The binder covered a mostly helical surface of a histidine kinase from Spirochaetota. One side was a helix bearing exposed leucine and tyrosine side chains, and the other was a proline-containing loop running into a second helix, with acidic residues along the edges.

Target sequence: MINGKPLILAVDDEESIRDLIKYTFEPHDFEIVTAENGKSAITILEHNPVDVIITDLLMPSMTGLALIREMKKRKSSIPIIIITAYGNTEMVKEIIAEGVFRLIEKPLDFDILIPIVNEAIEYKKDQENK

Starting binder, a 76-residue minibinder: PSSPEAFVELLEMLRGYRTISSDEIIRFVEENARLFDAHLVKVLRIYGEQKRARPGEEAAVALIERAIRIIEEANQ

The two are predicted to dock like this:
């Protein structure tokens, strides 16, 4: 939560995708912060009260899978939504085994993504009440 | 002088195009074309590409492509 709004971290190596997410989410009462890779995402997570992570799976330096594993190692309860351009069966199976909140295939559909983000926020609130 | 606020409004109109006429959307683009710099046009192209990859979005894609053409012509 920042300024009374959920804080969403969007991780994607394409600047135009990061900005599309940021601009599309702006009227929906979220605060959006973006990162171009998993390393930058970790730095943001260390300094900001992120409520939901949206991450692309395939990124050049630190993959979304590596980010998921790092958050699990840190015992983070932050829900992670994976977006992926490809239903790679091997990598998808690893993601499911890691227990992410949701996996979504590209192309991005914000009429689907925005409600899933709201579900993730509610999931986090429920976990914090336990 | 670009305007992210005008761009956010354009994206919201494009998401609601089934309830807002394409003529209204195109008029908004014509009136605000000089507020959309090359970076915002690139973001709009990416949005169109996401739509093109989905079935049943052909009208939205055509509308986005018209908008891009208007913006680029206005900023030549």

The binder met this surface with its first and third helices and the loop after the third. All structures and binding effects here were computed, not measured, so however plausible, they remain predictions. Each round mutated the parent, meaning the best binder so far, and was compared with it.

## Round 1: Arg15Asp/Ile46Glu

Arg15, in the first helix, hydrogen-bonded to target His28 and formed a salt bridge with Asp111. Ile46, in the third, lay against target Ser16 and Ile17. The variant ranked far lower, with no reliable binding pose. One new carboxylate probably faced an acid and the other a partly nonpolar patch, so either could have been responsible.

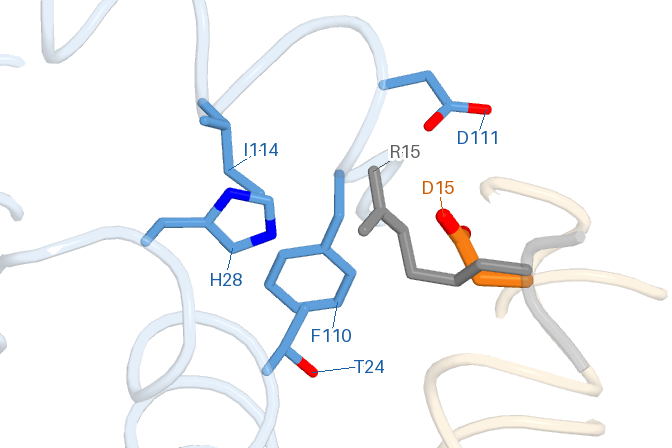
Arg15Asp overlaid on the parent's pose near target His28 and Asp111, with the old side chain gray, the new orange and target residues blue. These views use one predicted model apiece and draw its polar contacts as dashes; the description keeps to bonds found in a majority of the models.

## Round 2: Phe7Tyr/Val43Gln

Phe7, in the first helix, rested on target Tyr23, and Val43, in the third, on Asp19 and Leu20. The modelled interaction got much weaker, leaving no dependable pose. Both mutations added polar groups, which may have been costly to bury.

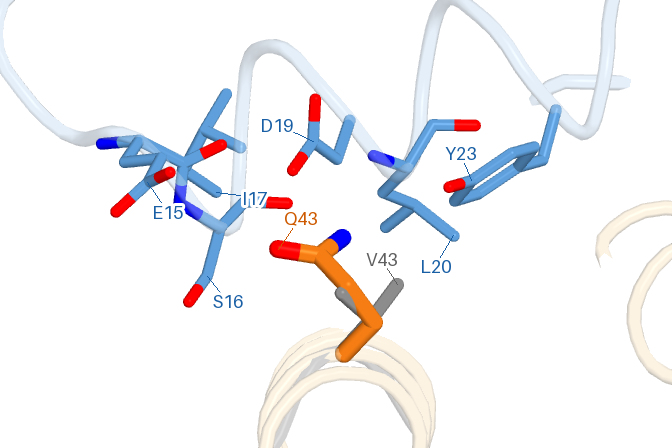
Val43Gln overlaid on the parent's pose near target Asp19 and Leu20.

## Round 3: Gln50Phe/Arg54His

Gln50, late in the third helix, touched target Pro107 and Leu108. Loop residue Arg54 touched Pro107 and paired with target Asp109, and both binder residues hydrogen-bonded to the Leu108 backbone. This design ranked far lower and could not be placed with confidence. Phenylalanine cannot make that hydrogen bond, and short, mostly neutral histidine likely replaced arginine poorly.

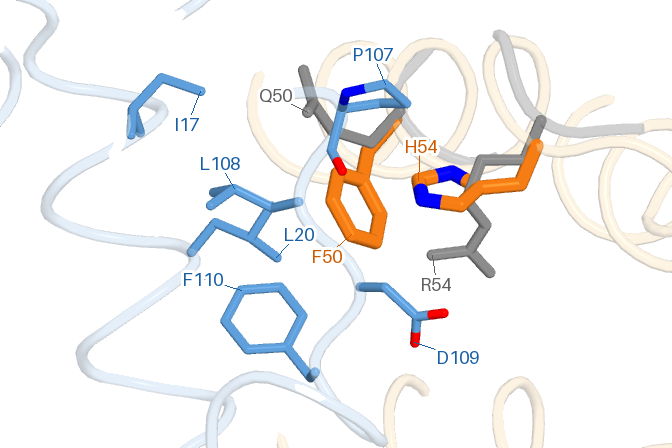
Gln50Phe/Arg54His overlaid on the parent's pose near target Pro107, Leu108 and Asp109.

## Round 4: Pro4Arg/Val43Leu

Pro4, early in the first helix, only grazed target Tyr23, while Val43 met Asp19 and Leu20. The modelled interaction got much stronger, and this became the parent. Arg4 lay along target Tyr23 and formed a salt bridge with Glu26, and Leu43 spanned target Ser16, Asp19 and Tyr23. Both charge pairing and a longer nonpolar side chain could have contributed.

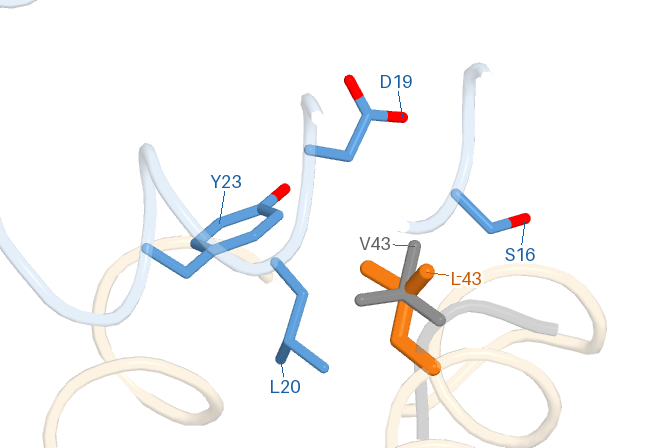
Val43Leu with target Ser16, Asp19, Leu20 and Tyr23.

## Round 5: Gln50Tyr/Arg54Lys

Gln50 now touched target Pro107 and Phe110 and bonded to the Leu108 backbone, while Arg54 paired with Asp109. The variant ranked lower. Lys54 kept the salt bridge, and Tyr50 met target Ile17, Leu108 and Phe110 without the hydrogen bond. The ring may have fitted poorly, though lysine could share the blame.

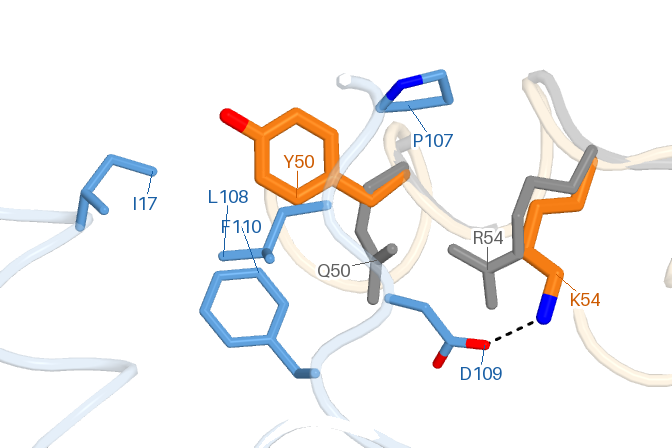
Gln50Tyr/Arg54Lys with target Ile17, Leu108, Asp109 and Phe110.

## Round 6: Ile46Phe

Ile46 sat against target Leu20. With phenylalanine there, the ranking was essentially unchanged, and the parent was kept. The ring also reached target Ser16 and Ile17, but binder Phe7 left Leu20 and binder Lys42 lost its hydrogen bond to Ser16. Gains and losses apparently cancelled.

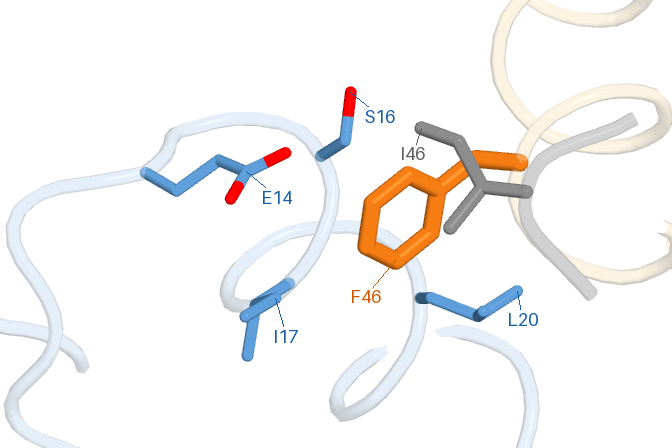
Ile46Phe with target Ser16, Ile17 and Leu20.

## Round 7: Leu11Phe

Leu11, in the first helix, touched target Tyr23. The modelled interaction got stronger, and the mutation was carried forward. Phe11 contacted target Leu20, Tyr23, Thr24 and Phe110, suggesting that its ring filled nonpolar space between the target's helices.

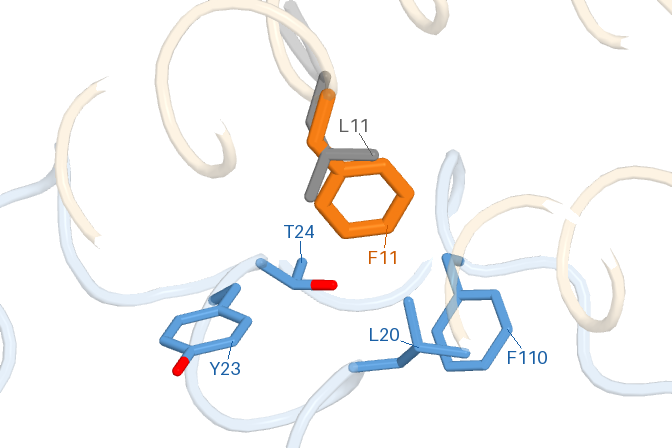
Leu11Phe with target Leu20, Tyr23, Thr24 and Phe110.

## Round 8: Arg15Tyr/Ala53Val

Arg15 bonded to the backbone of target Thr24 and touched Asp111. Ala53, ending the third helix, rested on target Pro107. The pair ranked far lower, without a trustworthy pose. Tyrosine removed a positive charge near an acid, and branched valine tends to suit helices less than alanine does. Either may have mattered.

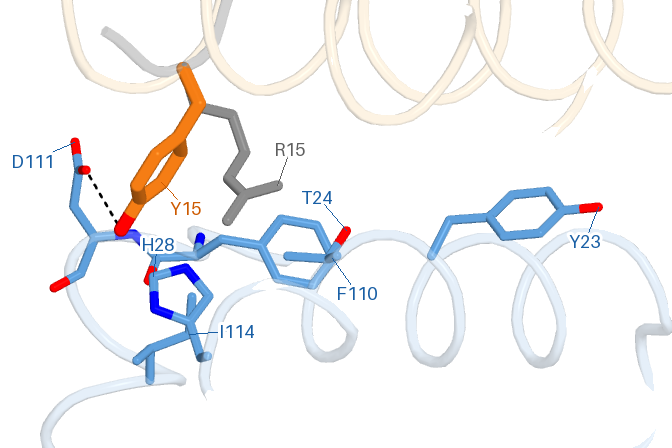
Arg15Tyr near target Thr24 and Asp111.

## Round 9: Arg15His/Arg54Tyr

Arg15 had the same contacts, while Arg54 bonded to the backbone of target Pro107 and lay against Asp109. A much weaker modelled interaction followed, and the pose became uncertain. Removing both arginines probably left these acidic edges poorly matched.

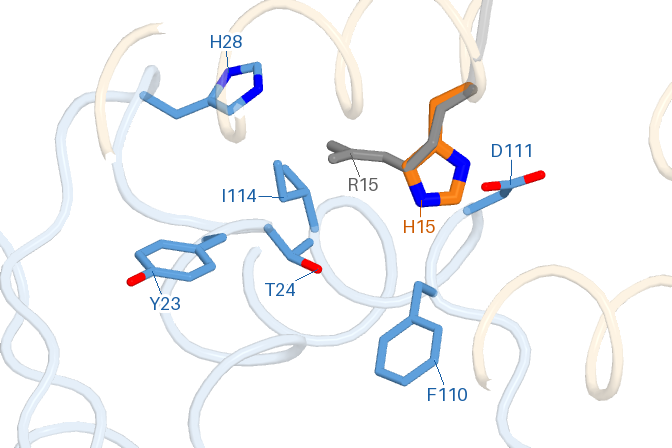
Arg15His overlaid on the parent's pose near target Thr24 and Asp111.

## Round 10: Gln50Gly/Ala53Gln

Gln50 lay against target Pro107 and Leu108, and Ala53 against Pro107. This variant ranked higher and became the parent. Gly50 only brushed the target loop, Gln53 kept the Pro107 contact, and binder His39 and Lys42 gained contact with target Ser16, as Ile46 did with Ile17. Less bulk at position 50 may have let the helix settle differently, but neither mutation was tested alone.

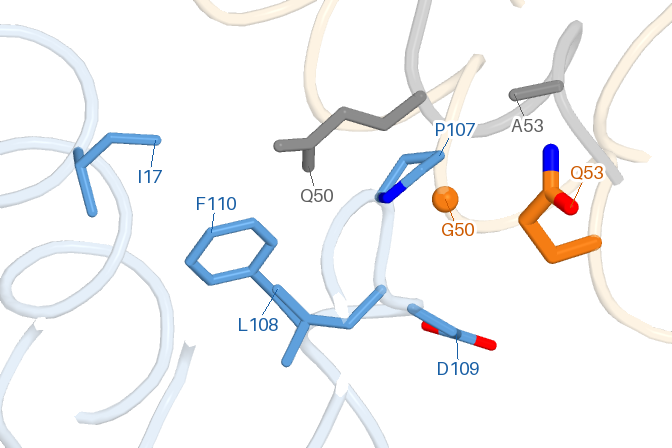
Gln50Gly/Ala53Gln with target Pro107, Leu108 and Asp109.

## Round 11: His39Asn/Glu49Phe

In the third helix, His39 touched target Glu15 and Ser16 and hydrogen-bonded to Asp19, while Glu49 scarcely reached Pro107. The modelled interaction got far weaker, with no convincing pose. Asparagine may have been too short to replace histidine, although the added phenylalanine could also have interfered.

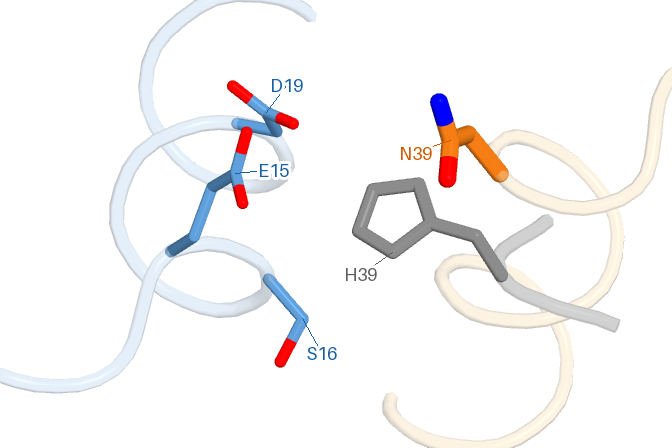
His39Asn near target Glu15, Ser16 and Asp19.

## Round 12: Arg15Leu/Tyr47Arg

Arg15 bonded to the target's Thr24 backbone and formed a salt bridge with Asp111. Tyr47, in the third helix, hydrogen-bonded to that same aspartate. The design ranked much lower and had no reliable pose. Leucine offered no polar bonds, and moving the charge to position 47 apparently did not compensate.

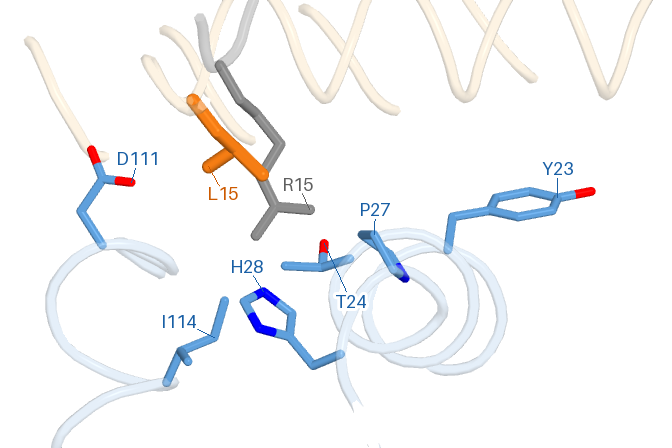
Arg15Leu near target Thr24 and Asp111.

## Round 13: Phe11Trp/Lys51Trp

Phe11 touched target Leu20, Tyr23 and Thr24, while Lys51, in the third helix, bridged target Asp109 and Asp111. The ranking fell far below the parent's, and no pose was dependable. Crowding at position 11 and lost charge at 51 were both plausible causes.

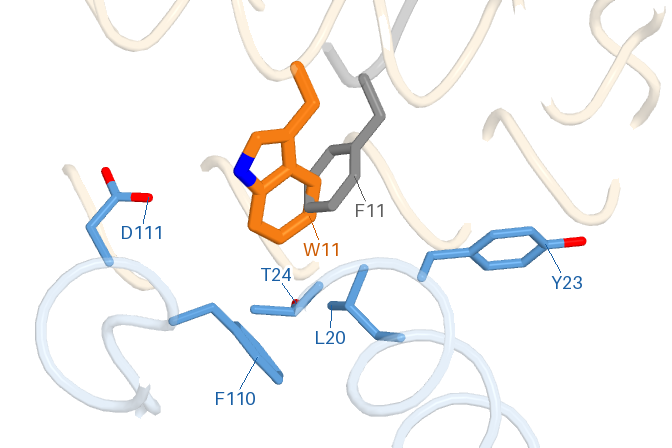
Phe11Trp near target Leu20, Tyr23 and Thr24.

## Round 14: Arg15Met/Gly48Ala

Arg15 still engaged target Thr24 and Asp111, whereas Gly48, in the third helix, had no lasting target contact. The modelled interaction got weaker. Met15 touched Thr24 but made neither the hydrogen bond nor the salt bridge, and binder Lys51 lost its pairing with target Asp109. Ala48 stayed clear of the target, making arginine's loss the likelier cause.

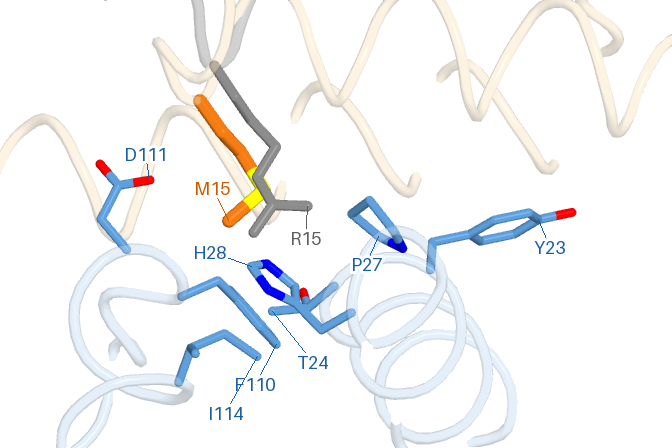
Arg15Met with target Thr24 and Asp111.

## Round 15: Lys42Asn/Arg54Glu

Lys42, in the third helix, touched target Ser16. Arg54 touched target Ile112 and paired with Asp109. The result ranked lower. Asn42 gained a hydrogen bond to Ser16, but Glu54 put a negative charge beside Asp109, and repulsion probably outweighed that gain.

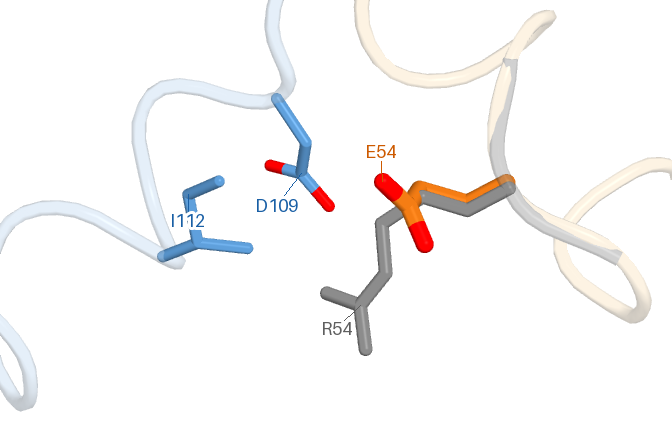
Arg54Glu with target Asp109 and Ile112.

## Round 16: Arg4Met/His39Asn

Arg4 lay on target Tyr23 and paired with Glu26, while His39 touched Glu15 and Ser16 and bonded to Asp19. The modelled interaction got much weaker, and the binder's placement was uncertain. Methionine cannot form a salt bridge, but Asn39 also appeared in round 11, so either mutation might explain the drop.

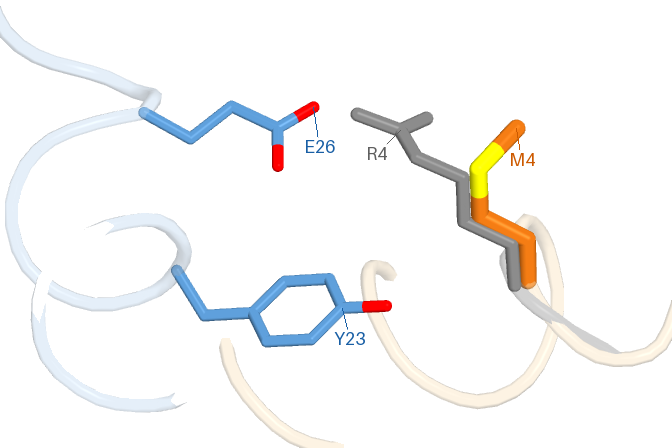
Arg4Met overlaid on the parent's pose near target Tyr23 and Glu26.

## Round 17: Phe11Leu/Glu12Ser

Phe11 contacted target Leu20, Tyr23 and Thr24, and its neighbor Glu12 rested on target Pro27. The variant ranked higher and was kept. Leu11 touched only Tyr23 and Ser12 hardly reached Pro27, but binder Phe7 and Leu43 regained target Leu20, and Val8 regained Pro27. Repacking or the removal of an acid may have helped. The contacts did not settle why, and since phenylalanine alone had outranked leucine in round 7, the reversal could not simply be credited.

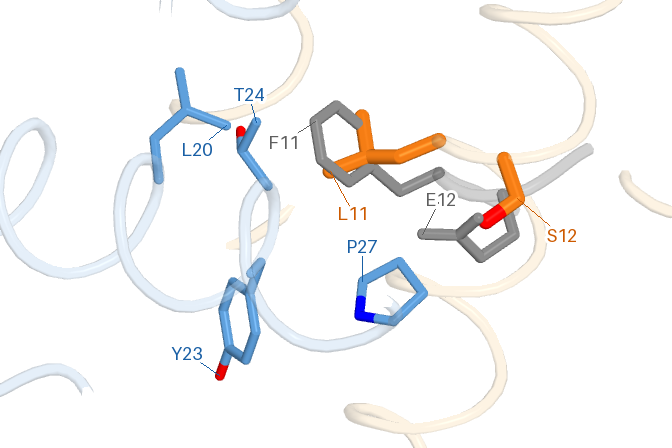
Phe11Leu/Glu12Ser with target Leu20, Tyr23, Thr24 and Pro27.

## The final design and its target

The round 17 design was the best overall. It carried Pro4Arg, Glu12Ser, Val43Leu, Gln50Gly and Ala53Gln, ranked far higher than the start, and had a confidently predicted interface.

Final binder: PSSREAFVELLSMLRGYRTISSDEIIRFVEENARLFDAHLVKLLRIYGEGKRQRPGEEAAVALIERAIRIIEEANQ

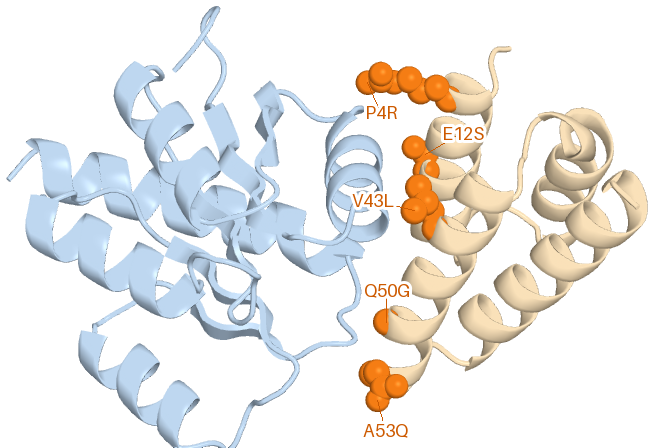
The final complex, with the target pale blue, the binder pale orange and side chains that differ from the start as orange spheres.

The predictions favored a nonpolar center, with binder Phe7, Val8, Leu11, Leu43 and Ile46 covering the patch around target Leu20 and Tyr23. Position 11 accepted leucine or phenylalanine, depending on its surroundings, and extra bulk at 46 brought no gain. Beside the target loop, glycine at 50 with glutamine at 53 was preferred, while designs with aromatics at 50 ranked lower.

Around that center, the predictions favored positive charges and hydrogen-bond donors facing the target's acids: Arg4 at Glu26, Arg15 and Tyr47 at Asp111, His39 at Asp19, Lys51 at Asp109 and Asp111, and Arg54 at Asp109. Every variant replacing Arg15, His39 or Arg54 ranked lower, though each carried a second mutation. With that caveat, the models argued against stripping these partners, placing acids opposite the target's aspartates, or adding polar groups to the nonpolar center.